Target, the anti-sigma F factor antagonist: MGAKFSKKDSTLVVKIEGELDHHEAERVKRAIDEEYEKKSCKNMIFELKNLTFMDSSGIGVIIGRYKKVKNNGGKVAIVNANQHLKKVIEVSGLLRIIKCYNSLEEAIKDM

Starting antibody Fv, with its heavy (H:) and light (L:) chains each numbered sequentially: VH: EVQLQQSGPELVKPGASVKISCKASGYDSDDHGMNWMKQSPEKSLEWIGEILPFLDKTTDNQKFKAKATLTVDKSSSTAYMQLKSLTSEDSAVYYCARGSLDYWGQGTSVTVSS VL: DIVLTQSPASLAVSLGQRATISCRASESVKSGNSDRLQWYQQKPGQPPKVLIYAASKLDSGVPARFSGSGSGTDFSLNIHPVEEDDIAMYFCQQYKERPVTFGGGTKLEIK

Backbone model:
Amino acid sequence: MGAKFSKKDSTLVVKIEGELDHHEAERVKRAIDEEYEKKSCKNMIFELKNLTFMDSSGIGVIIGRYKKVKNNGGKVAIVNANQHLKKVIEVSGLLRIIKCYNSLEEAIKDM
Amino acid sequence: EVQLQQSGPELVKPGASVKISCKASGYDSDDHGMNWMKQSPEKSLEWIGEILPFLDKTTDNQKFKAKATLTVDKSSSTAYMQLKSLTSEDSAVYYCARGSLDYWGQGTSVTVSS
Amino acid sequence: DIVLTQSPASLAVSLGQRATISCRASESVKSGNSDRLQWYQQKPGQPPKVLIYAASKLDSGVPARFSGSGSGTDFSLNIHPVEEDDIAMYFCQQYKERPVTFGGGTKLEIK
Repeated sequence: MGAKFSKKDSTLVVKIEGELDHHEAERVKRAIDEEYEKKSCKNMIFELKNLTFMDSSGIGVIIGRYKKVKNNGGKVAIVNANQHLKKVIEVSGLLRIIKCYNSLEEAIKDM
Repeated sequence: EVQLQQSGPELVKPGASVKISCKASGYDSDDHGMNWMKQSPEKSLEWIGEILPFLDKTTDNQKFKAKATLTVDKSSSTAYMQLKSLTSEDSAVYYCARGSLDYWGQGTSVTVSS
Repeated sequence: DIVLTQSPASLAVSLGQRATISCRASESVKSGNSDRLQWYQQKPGQPPKVLIYAASKLDSGVPARFSGSGSGTDFSLNIHPVEEDDIAMYFCQQYKERPVTFGGGTKLEIK
């Protein structure tokens, strides 16, 4: 499916919809990087409300963006992941570096 | 271009250990997991586990937890699998494969003989 | 663990004809909007190569004479027309849950 973007202050909100597997990962990764640079953002929030499937390629997209944002001095968060995706995120160990929130509003407050 | 280059064939004695390498190039290895598979003669492929290099996090197939240890050297973009206490049942071709098993190494033959 | 059962174990088909390989899962491999089933081709001395993902989607660069179908627990790989280059082992694999598991394989020969 794809990614949709919005900006809140210096934070890029990335809405990923559908599936994030090895066939989508490279295209989504490029789209995020282009938008992050184009809008000169600092922070990034992954909005996963409409994401139905993610594998280790999808985890890799998030890790790569975390590295880029951190090197730019920003923060990364995940919001609205469903119960299945929350488990995928927990098992991956991603919570060691990225905090998950139950709403966009909560995540923005920590940015 | 994506390349996964595995170390060469191993001929080892029962009871020994072997460490197989898988060097990744053509992509940022921190952005993908590295999986390991076993393929015995006349048997289906079996998933051993996956390591996420950036997080240094492994997920193991319970069947192989006592047999295989997965590690990574991020500075050289190289993943490793150590097999210990080898028996003839461990004789197989072992593959590394990235992420969602979309690209595979060439395989490493391990032969355990007395 | 999800068990995948392939049939037949071997198959001999005349050039130009249709080969059909079956894969049955012990439980549904559906997650999100797609069945998490891949098909691989493995030629002697080579690693497996992805042909089909998400049960029916053709991987990049794979000839259109390969197709996948099915849903839930019952899946098929079709090769039509069969060419000499298709002599290989074929495996199904599920990626709905860990451990990922593979079918026992089907050997395709030309008669």

All structures and effects on binding were predicted by computer rather than measured.

The first variant was H:D30E/L:S31T. In the starting design, which served as the initial reference, H:Asp30 in CDR-H1 lay against target Lys67 and formed a salt bridge with it, while L:Ser31 in CDR-L1 rested on target Phe53. The modelled interface after these substitutions was plausibly as stable as before, so the reference stayed. H:Glu30 kept the salt bridge without the packing, and L:Thr31 still met target Phe53. Both conservative changes apparently preserved what mattered.

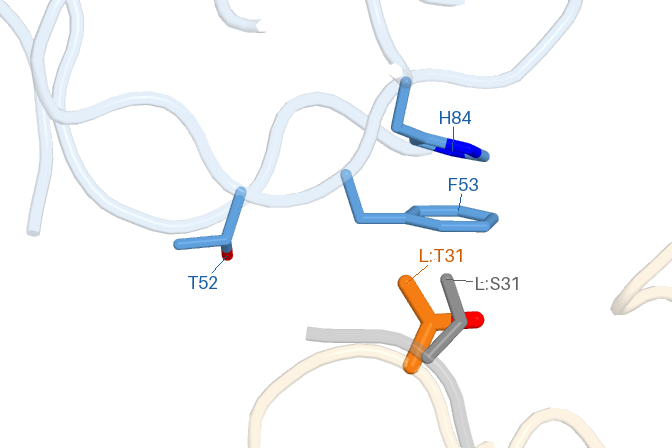
L:S31T beside target Thr52, Phe53 and His84, with the old side chain gray, the new one orange and target residues blue. Only one of the repeated predictions is pictured each time, with dashes for its possible hydrogen bonds; the text follows the consensus of the predictions, so the two can differ.

In H:S100H/L:G32N, the CDR-H3 serine had touched target His22 and hydrogen-bonded to target Asp55 and Ser57, whereas the CDR-L1 glycine had only grazed target Thr52. For this pair, predicted binding was far lower, and it was dropped. The antibody could not be placed reliably on the target, so there were no new contacts to read. A histidine ring may not fit the serine's small polar site, though the asparagine could also have distorted its loop.

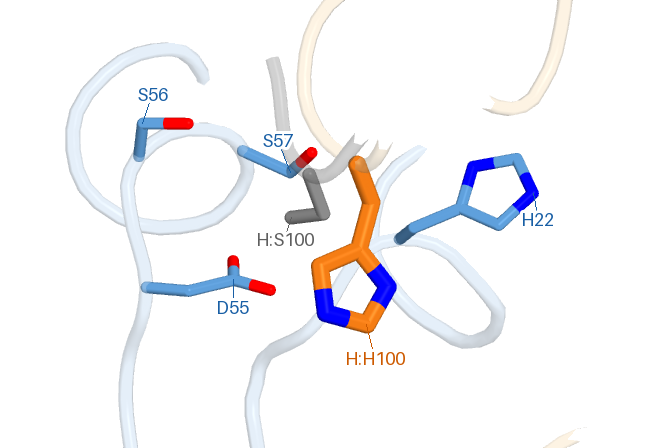
H:S100H with target His22, Asp55, Ser56 and Ser57.

Next came H:G99D/L:D59E. H:Gly99 in CDR-H3 had made a backbone hydrogen bond with target Ser56, and L:Asp59 in CDR-L2 a hydrogen bond with target His23. The prediction: a better binder, which became the reference. H:Asp99 packed against target Ser56 and Ser57, and L:Glu59 both bonded to and lay against target His23, although H:Asp30 lost its packing on target Lys67. Each larger side chain probably filled space beside a polar target loop, but their contributions could not be separated.

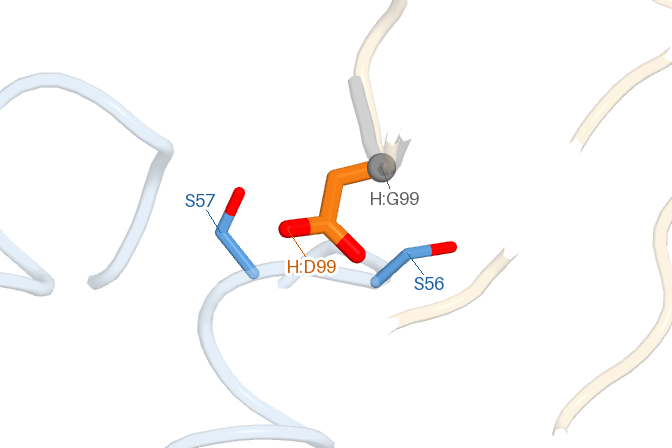
H:G99D with target Ser56 and Ser57.

H:D31F/H:D102R replaced two aspartates: H:Asp31 in CDR-H1, now paired with target Lys67, and H:Asp102 in CDR-H3, which touched target His22. The interface afterward was predicted to be much less stable, and neither substitution was kept. H:Phe31 lay against target Gly64 and Lys67, H:Arg102 still touched target His22, and H:Asp99 lost contact with target Ser57. Giving up the salt bridge, or disturbing CDR-H3 with a long cation, may have outweighed a new pairing of H:Asp28 with target Lys29.

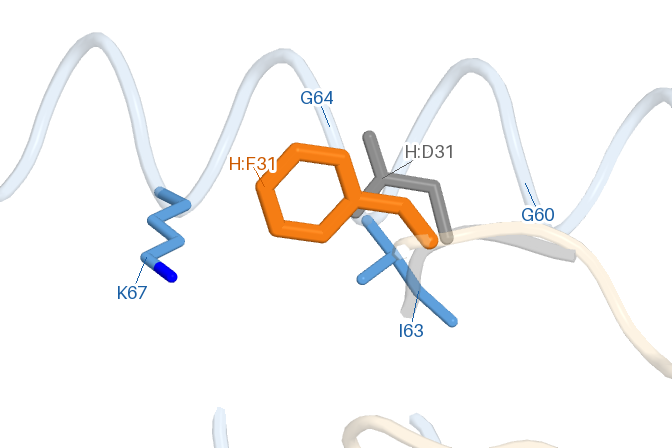
H:D31F with target Gly60, Ile63, Gly64 and Lys67.

H:D102V/L:S34N changed the same aspartate beside target His22, along with a CDR-L1 serine hydrogen-bonded to target Glu19. For this variant, computed binding was higher, and it became the reference. H:Val102 and L:Asn34 kept their predecessors' contacts. Elsewhere, L:Ser31 gained a hydrogen bond to target His84, and H:Glu50 lost one to target Ser56. These contacts did not clearly explain the gain.

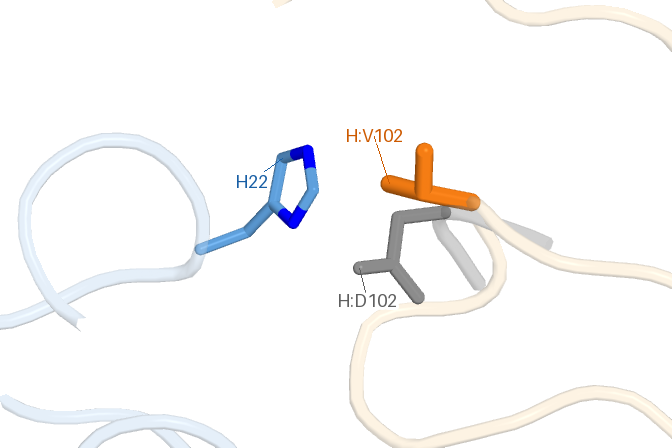
H:D102V with target His22.

Before L:N33L/L:Y95G, L:Asn33 in CDR-L1 had only brushed target Glu19 and Thr52, and L:Tyr95 in CDR-L3 had packed against target Phe53. The prediction: essentially no change in binding, so the reference stood. L:Leu33 made a backbone hydrogen bond with target Glu19, while L:Gly95 hardly reached target Phe53. Either the tyrosine ring contributed little, or the new bond offset its loss.

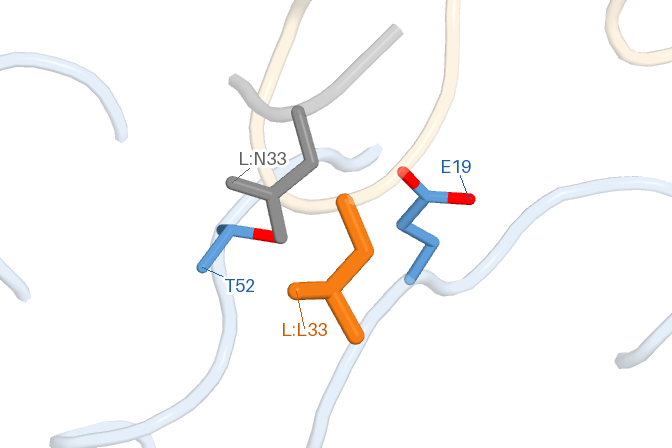
L:N33L with target Glu19 and Thr52.

H:Y103H/L:Y53F altered a CDR-H3 tyrosine with no persistent target contact and a light-chain framework tyrosine that leaned on target His23. The modelled interface was about as stable as before, and the variant was not adopted. H:His103 remained unengaged, L:Phe53 touched both target His22 and His23, and H:Ser100 lost its hydrogen bond to target Ser57. The framework tyrosine's hydroxyl therefore seemed dispensable.

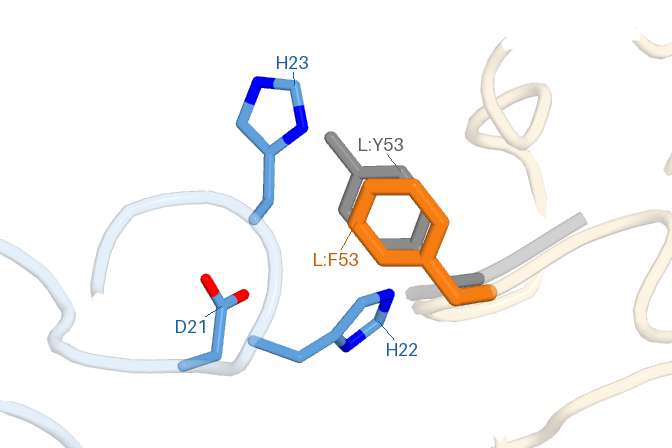
L:Y53F with target Asp21, His22 and His23.

The next variant was H:L55I/H:V102E. H:Leu55 in CDR-H2 had nestled among target Ile63, Gly93, Leu94 and Ile97, with a backbone hydrogen bond to target Arg96, and H:Val102 had touched target His22. Predicted binding held steady, and the reference was retained. H:Ile55 kept all those contacts except target Ile97, and H:Glu102 still met target His22. H:Glu50 replaced H:Asp99 as a hydrogen-bond partner of target Ser56, and H:Asp56 gained a backbone bond with target Arg96. The hydrophobic patch apparently accepted either branched side chain. Tolerance of H:Glu102 also suggested that the earlier gain was not simply due to removing a negative charge.

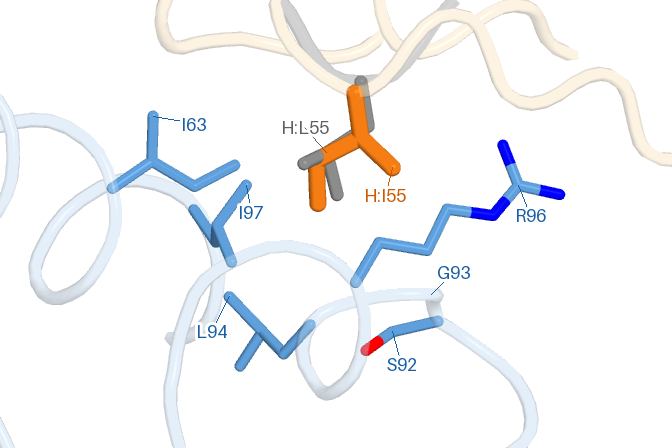
H:L55I with target Ile63, Ser92, Gly93, Leu94, Arg96 and Ile97.

L:S31I/L:Y53W enlarged L:Ser31, which had touched target Phe53 and hydrogen-bonded to target His84, and L:Tyr53, the neighbor of target His23. The computed result: no real change in binding, and no change of reference. L:Ile31 packed against target Phe53 and His84 without the hydrogen bond, and L:Trp53 stayed on target His23. Both sites seemed to have room for extra bulk without rewarding it.

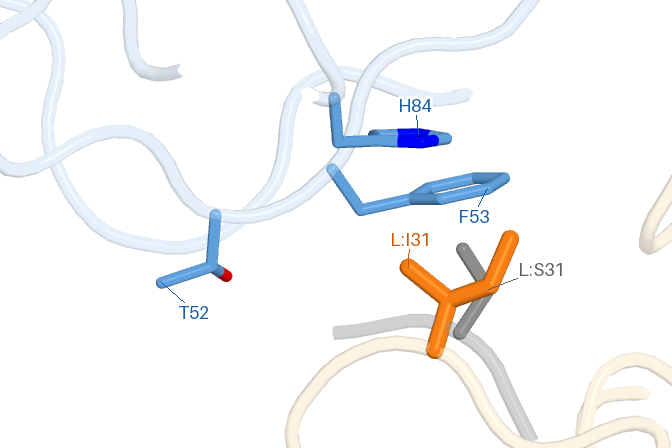
L:S31I with target Thr52, Phe53 and His84.

H:L55K/L:Y53H returned to the leucine among target Ile63, Gly93, Leu94 and Ile97, and to the tyrosine on target His23. The resulting interface was predicted to be far less stable, and the variant was discarded. L:His53 touched and hydrogen-bonded to target His23, but H:Lys55 had no lasting contact and the antibody shifted. H:Phe54 left target Tyr66 and Lys67, while H:Asp30 traded target Lys67 for Lys29 and Arg65. The lysine was the likelier cause, since burying a charge among hydrophobic residues strips away its water with little compensation.

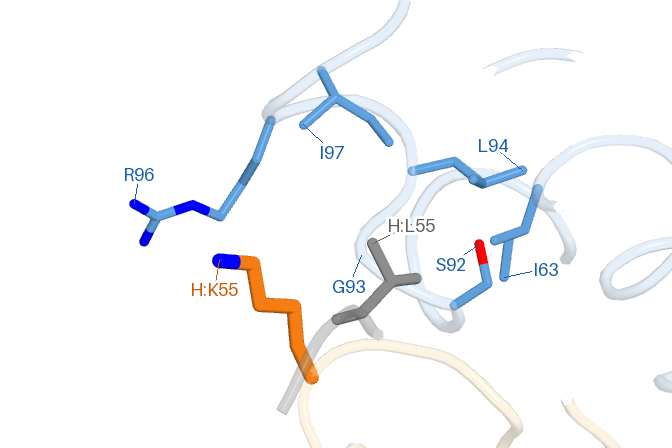
H:L55K with target Ile63, Ser92, Gly93, Leu94, Arg96 and Ile97.

In H:D30R/L:Y53M, the aspartate had formed a salt bridge with target Lys67, and the tyrosine had rested on target His23. Expected binding was lower, so the reference remained. H:Arg30 put a positive charge near target Lys67, while L:Met53 packed against target His22 and His23. Among other rearrangements, H:Asp31 left target Ile63 and L:Ser31 lost its bond to target His84. Because the methionine preserved local packing, turning attraction into repulsion at H:30 was the more plausible explanation.

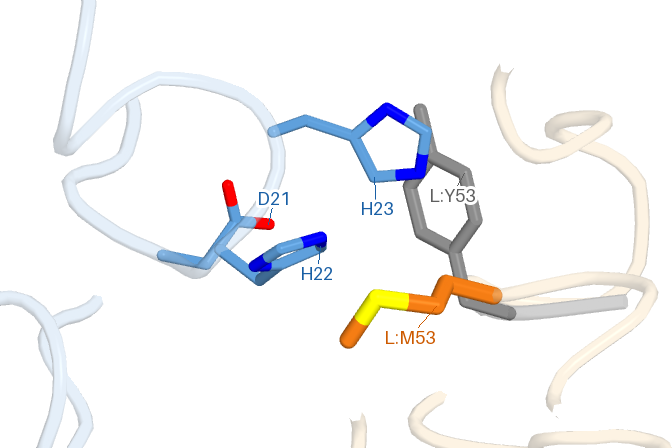
L:Y53M with target Asp21, His22 and His23.

H:D31G/L:S31E followed. H:Asp31 had touched target Ile63 and paired with target Lys67, and L:Ser31 had contacted target Phe53 and His84. The prediction: a worse binder, which was set aside. L:Glu31 kept both partners, but H:Gly31 only skimmed the target helix. H:Tyr27 picked up target Lys29 and Arg30, while hydrogen bonds to target Ser56, Ser57 and His23 disappeared. Losing the salt bridge and loosening CDR-H1 with glycine may have unsettled the wider interface.

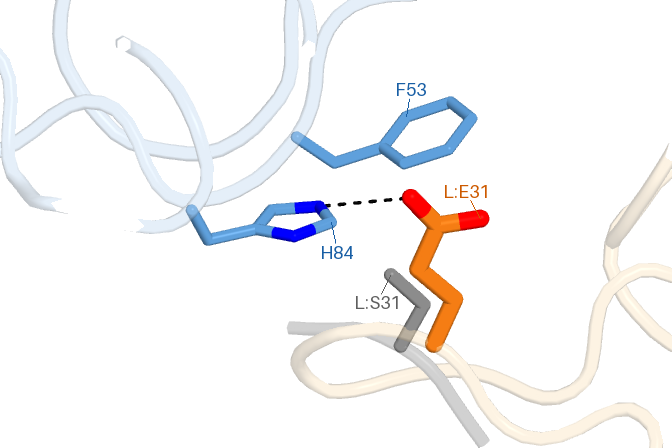
L:S31E with target Phe53 and His84.

H:D31W/H:F54E changed that same aspartate at target Ile63 and Lys67, together with a CDR-H2 phenylalanine that had lain against target Ile63, Tyr66, Lys67 and Ile97. The modelled interface was much less stable, and the pair was not carried forward. Both new residues touched target Ile63 and Lys67, and H:Glu54 formed a salt bridge with that lysine, but it did not reach target Tyr66 or Ile97. H:Asp30 lost its own salt bridge, and H:Asp99 lost contacts with target Ser56 and Ser57. A new ion pair probably could not replace the ring's packing and the original charge arrangement.

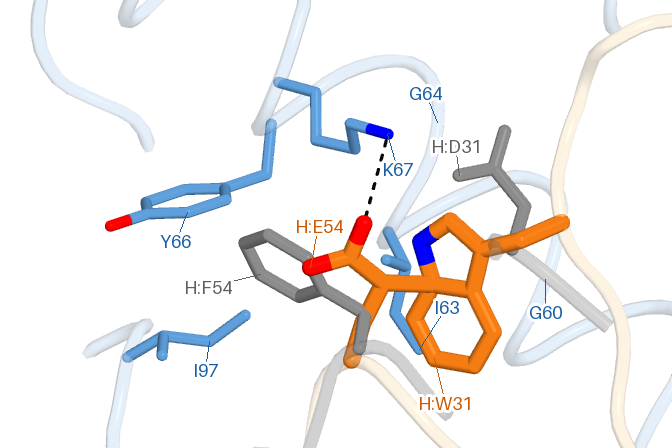
H:D31W/H:F54E with target Gly60, Ile63, Gly64, Tyr66, Lys67 and Ile97.

H:F54M/L:Y95L exchanged two aromatic residues for nonpolar chains: the phenylalanine on target Ile63, Tyr66, Lys67 and Ile97, and the tyrosine on target Phe53. Predicted binding was far lower, leaving the reference in place. H:Met54 kept its other partners but missed target Ile97, L:Leu95 made no consistent contact, and H:Asp31 came away from target Ile63. Since the tyrosine had been removed before without evident cost, the result pointed toward H:54, where a flexible chain may be a poor substitute for a flat, rigid ring.

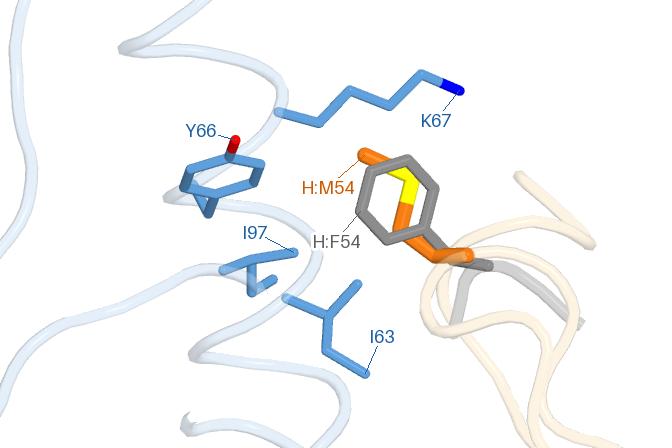
H:F54M with target Ile63, Tyr66, Lys67 and Ile97.

H:D99Y/H:V102T lay wholly within CDR-H3. H:Asp99 had sat against target Ser56 and Ser57, with a backbone hydrogen bond to the former, and H:Val102 had touched target His22. The computed outcome: a much worse binder, which was not kept. H:Thr102 stayed on target His22, but H:Tyr99 left the serines for that histidine as well. Hydrogen bonds from H:Ser100 to target Ser57 and from L:Glu59 to target His22 were lost. Threonine resembles valine in shape, so the likelier problem was a tyrosine too large for the serine site.

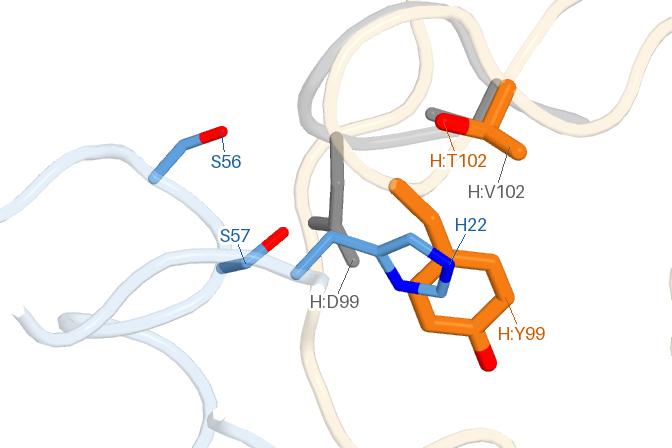
H:D99Y/H:V102T with target His22, Ser56 and Ser57.

In H:L52M/L:Y95V, the CDR-H2 leucine had touched target Ile63, and the tyrosine target Phe53. The modelled interface was plausibly as stable as before, and the reference was unchanged. H:Met52 packed against target Ile59 instead, L:Val95 had no regular partner, and L:Asn33 gained a backbone hydrogen bond with target Glu19. One hydrophobic contact apparently stood in for another, and the L:Tyr95 ring again looked nonessential.

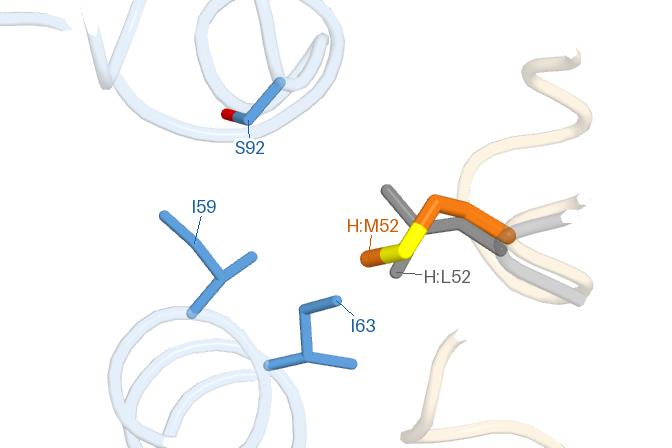
H:L52M with target Ile59, Ile63 and Ser92.

The best design overall carried H:G99D/H:D102V/L:S34N/L:D59E. Its interface was modelled with confidence, and it was predicted to bind far better than the starting antibody.

Final sequence: VH: EVQLQQSGPELVKPGASVKISCKASGYDSDDHGMNWMKQSPEKSLEWIGEILPFLDKTTDNQKFKAKATLTVDKSSSTAYMQLKSLTSEDSAVYYCARDSLVYWGQGTSVTVSS VL: DIVLTQSPASLAVSLGQRATISCRASESVKSGNNDRLQWYQQKPGQPPKVLIYAASKLESGVPARFSGSGSGTDFSLNIHPVEEDDIAMYFCQQYKERPVTFGGGTKLEIK

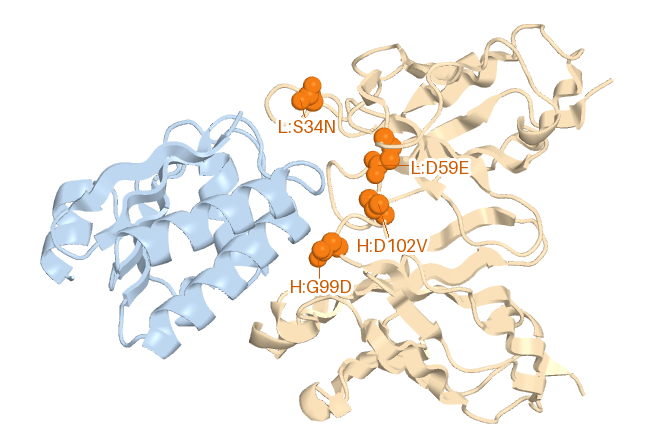
The whole final complex, with the target pale blue, the binder pale orange and side chains that differ from the start as orange spheres.

Taken together, the predictions favored a hydrophobic CDR-H2 on the target patch around Ile63 and Ile97, with an aromatic ring at H:54 and leucine or isoleucine at H:55. Beside it, they favored acidic residues at H:30 and H:31, which joined H:Asp28 around target Lys67. Target Asp55, Ser56 and Ser57 were best met by compact polar side chains, H:Asp99 and H:Ser100. The preferred design also placed H:Val102 and L:Glu59 at target His22 and His23, and L:Asn34 and the unvaried L:Arg36 at target Glu19.

Positions L:31, L:53, L:95 and H:52 accepted some substitutions without predicted gain. Because substitutions always came in pairs, each single-position preference remained an inference. With that limit, the predictions argued against charge at H:54 or H:55, loss of the H:54 ring, removal or reversal of the acids facing target Lys67, and bulky rings at H:99 or H:100.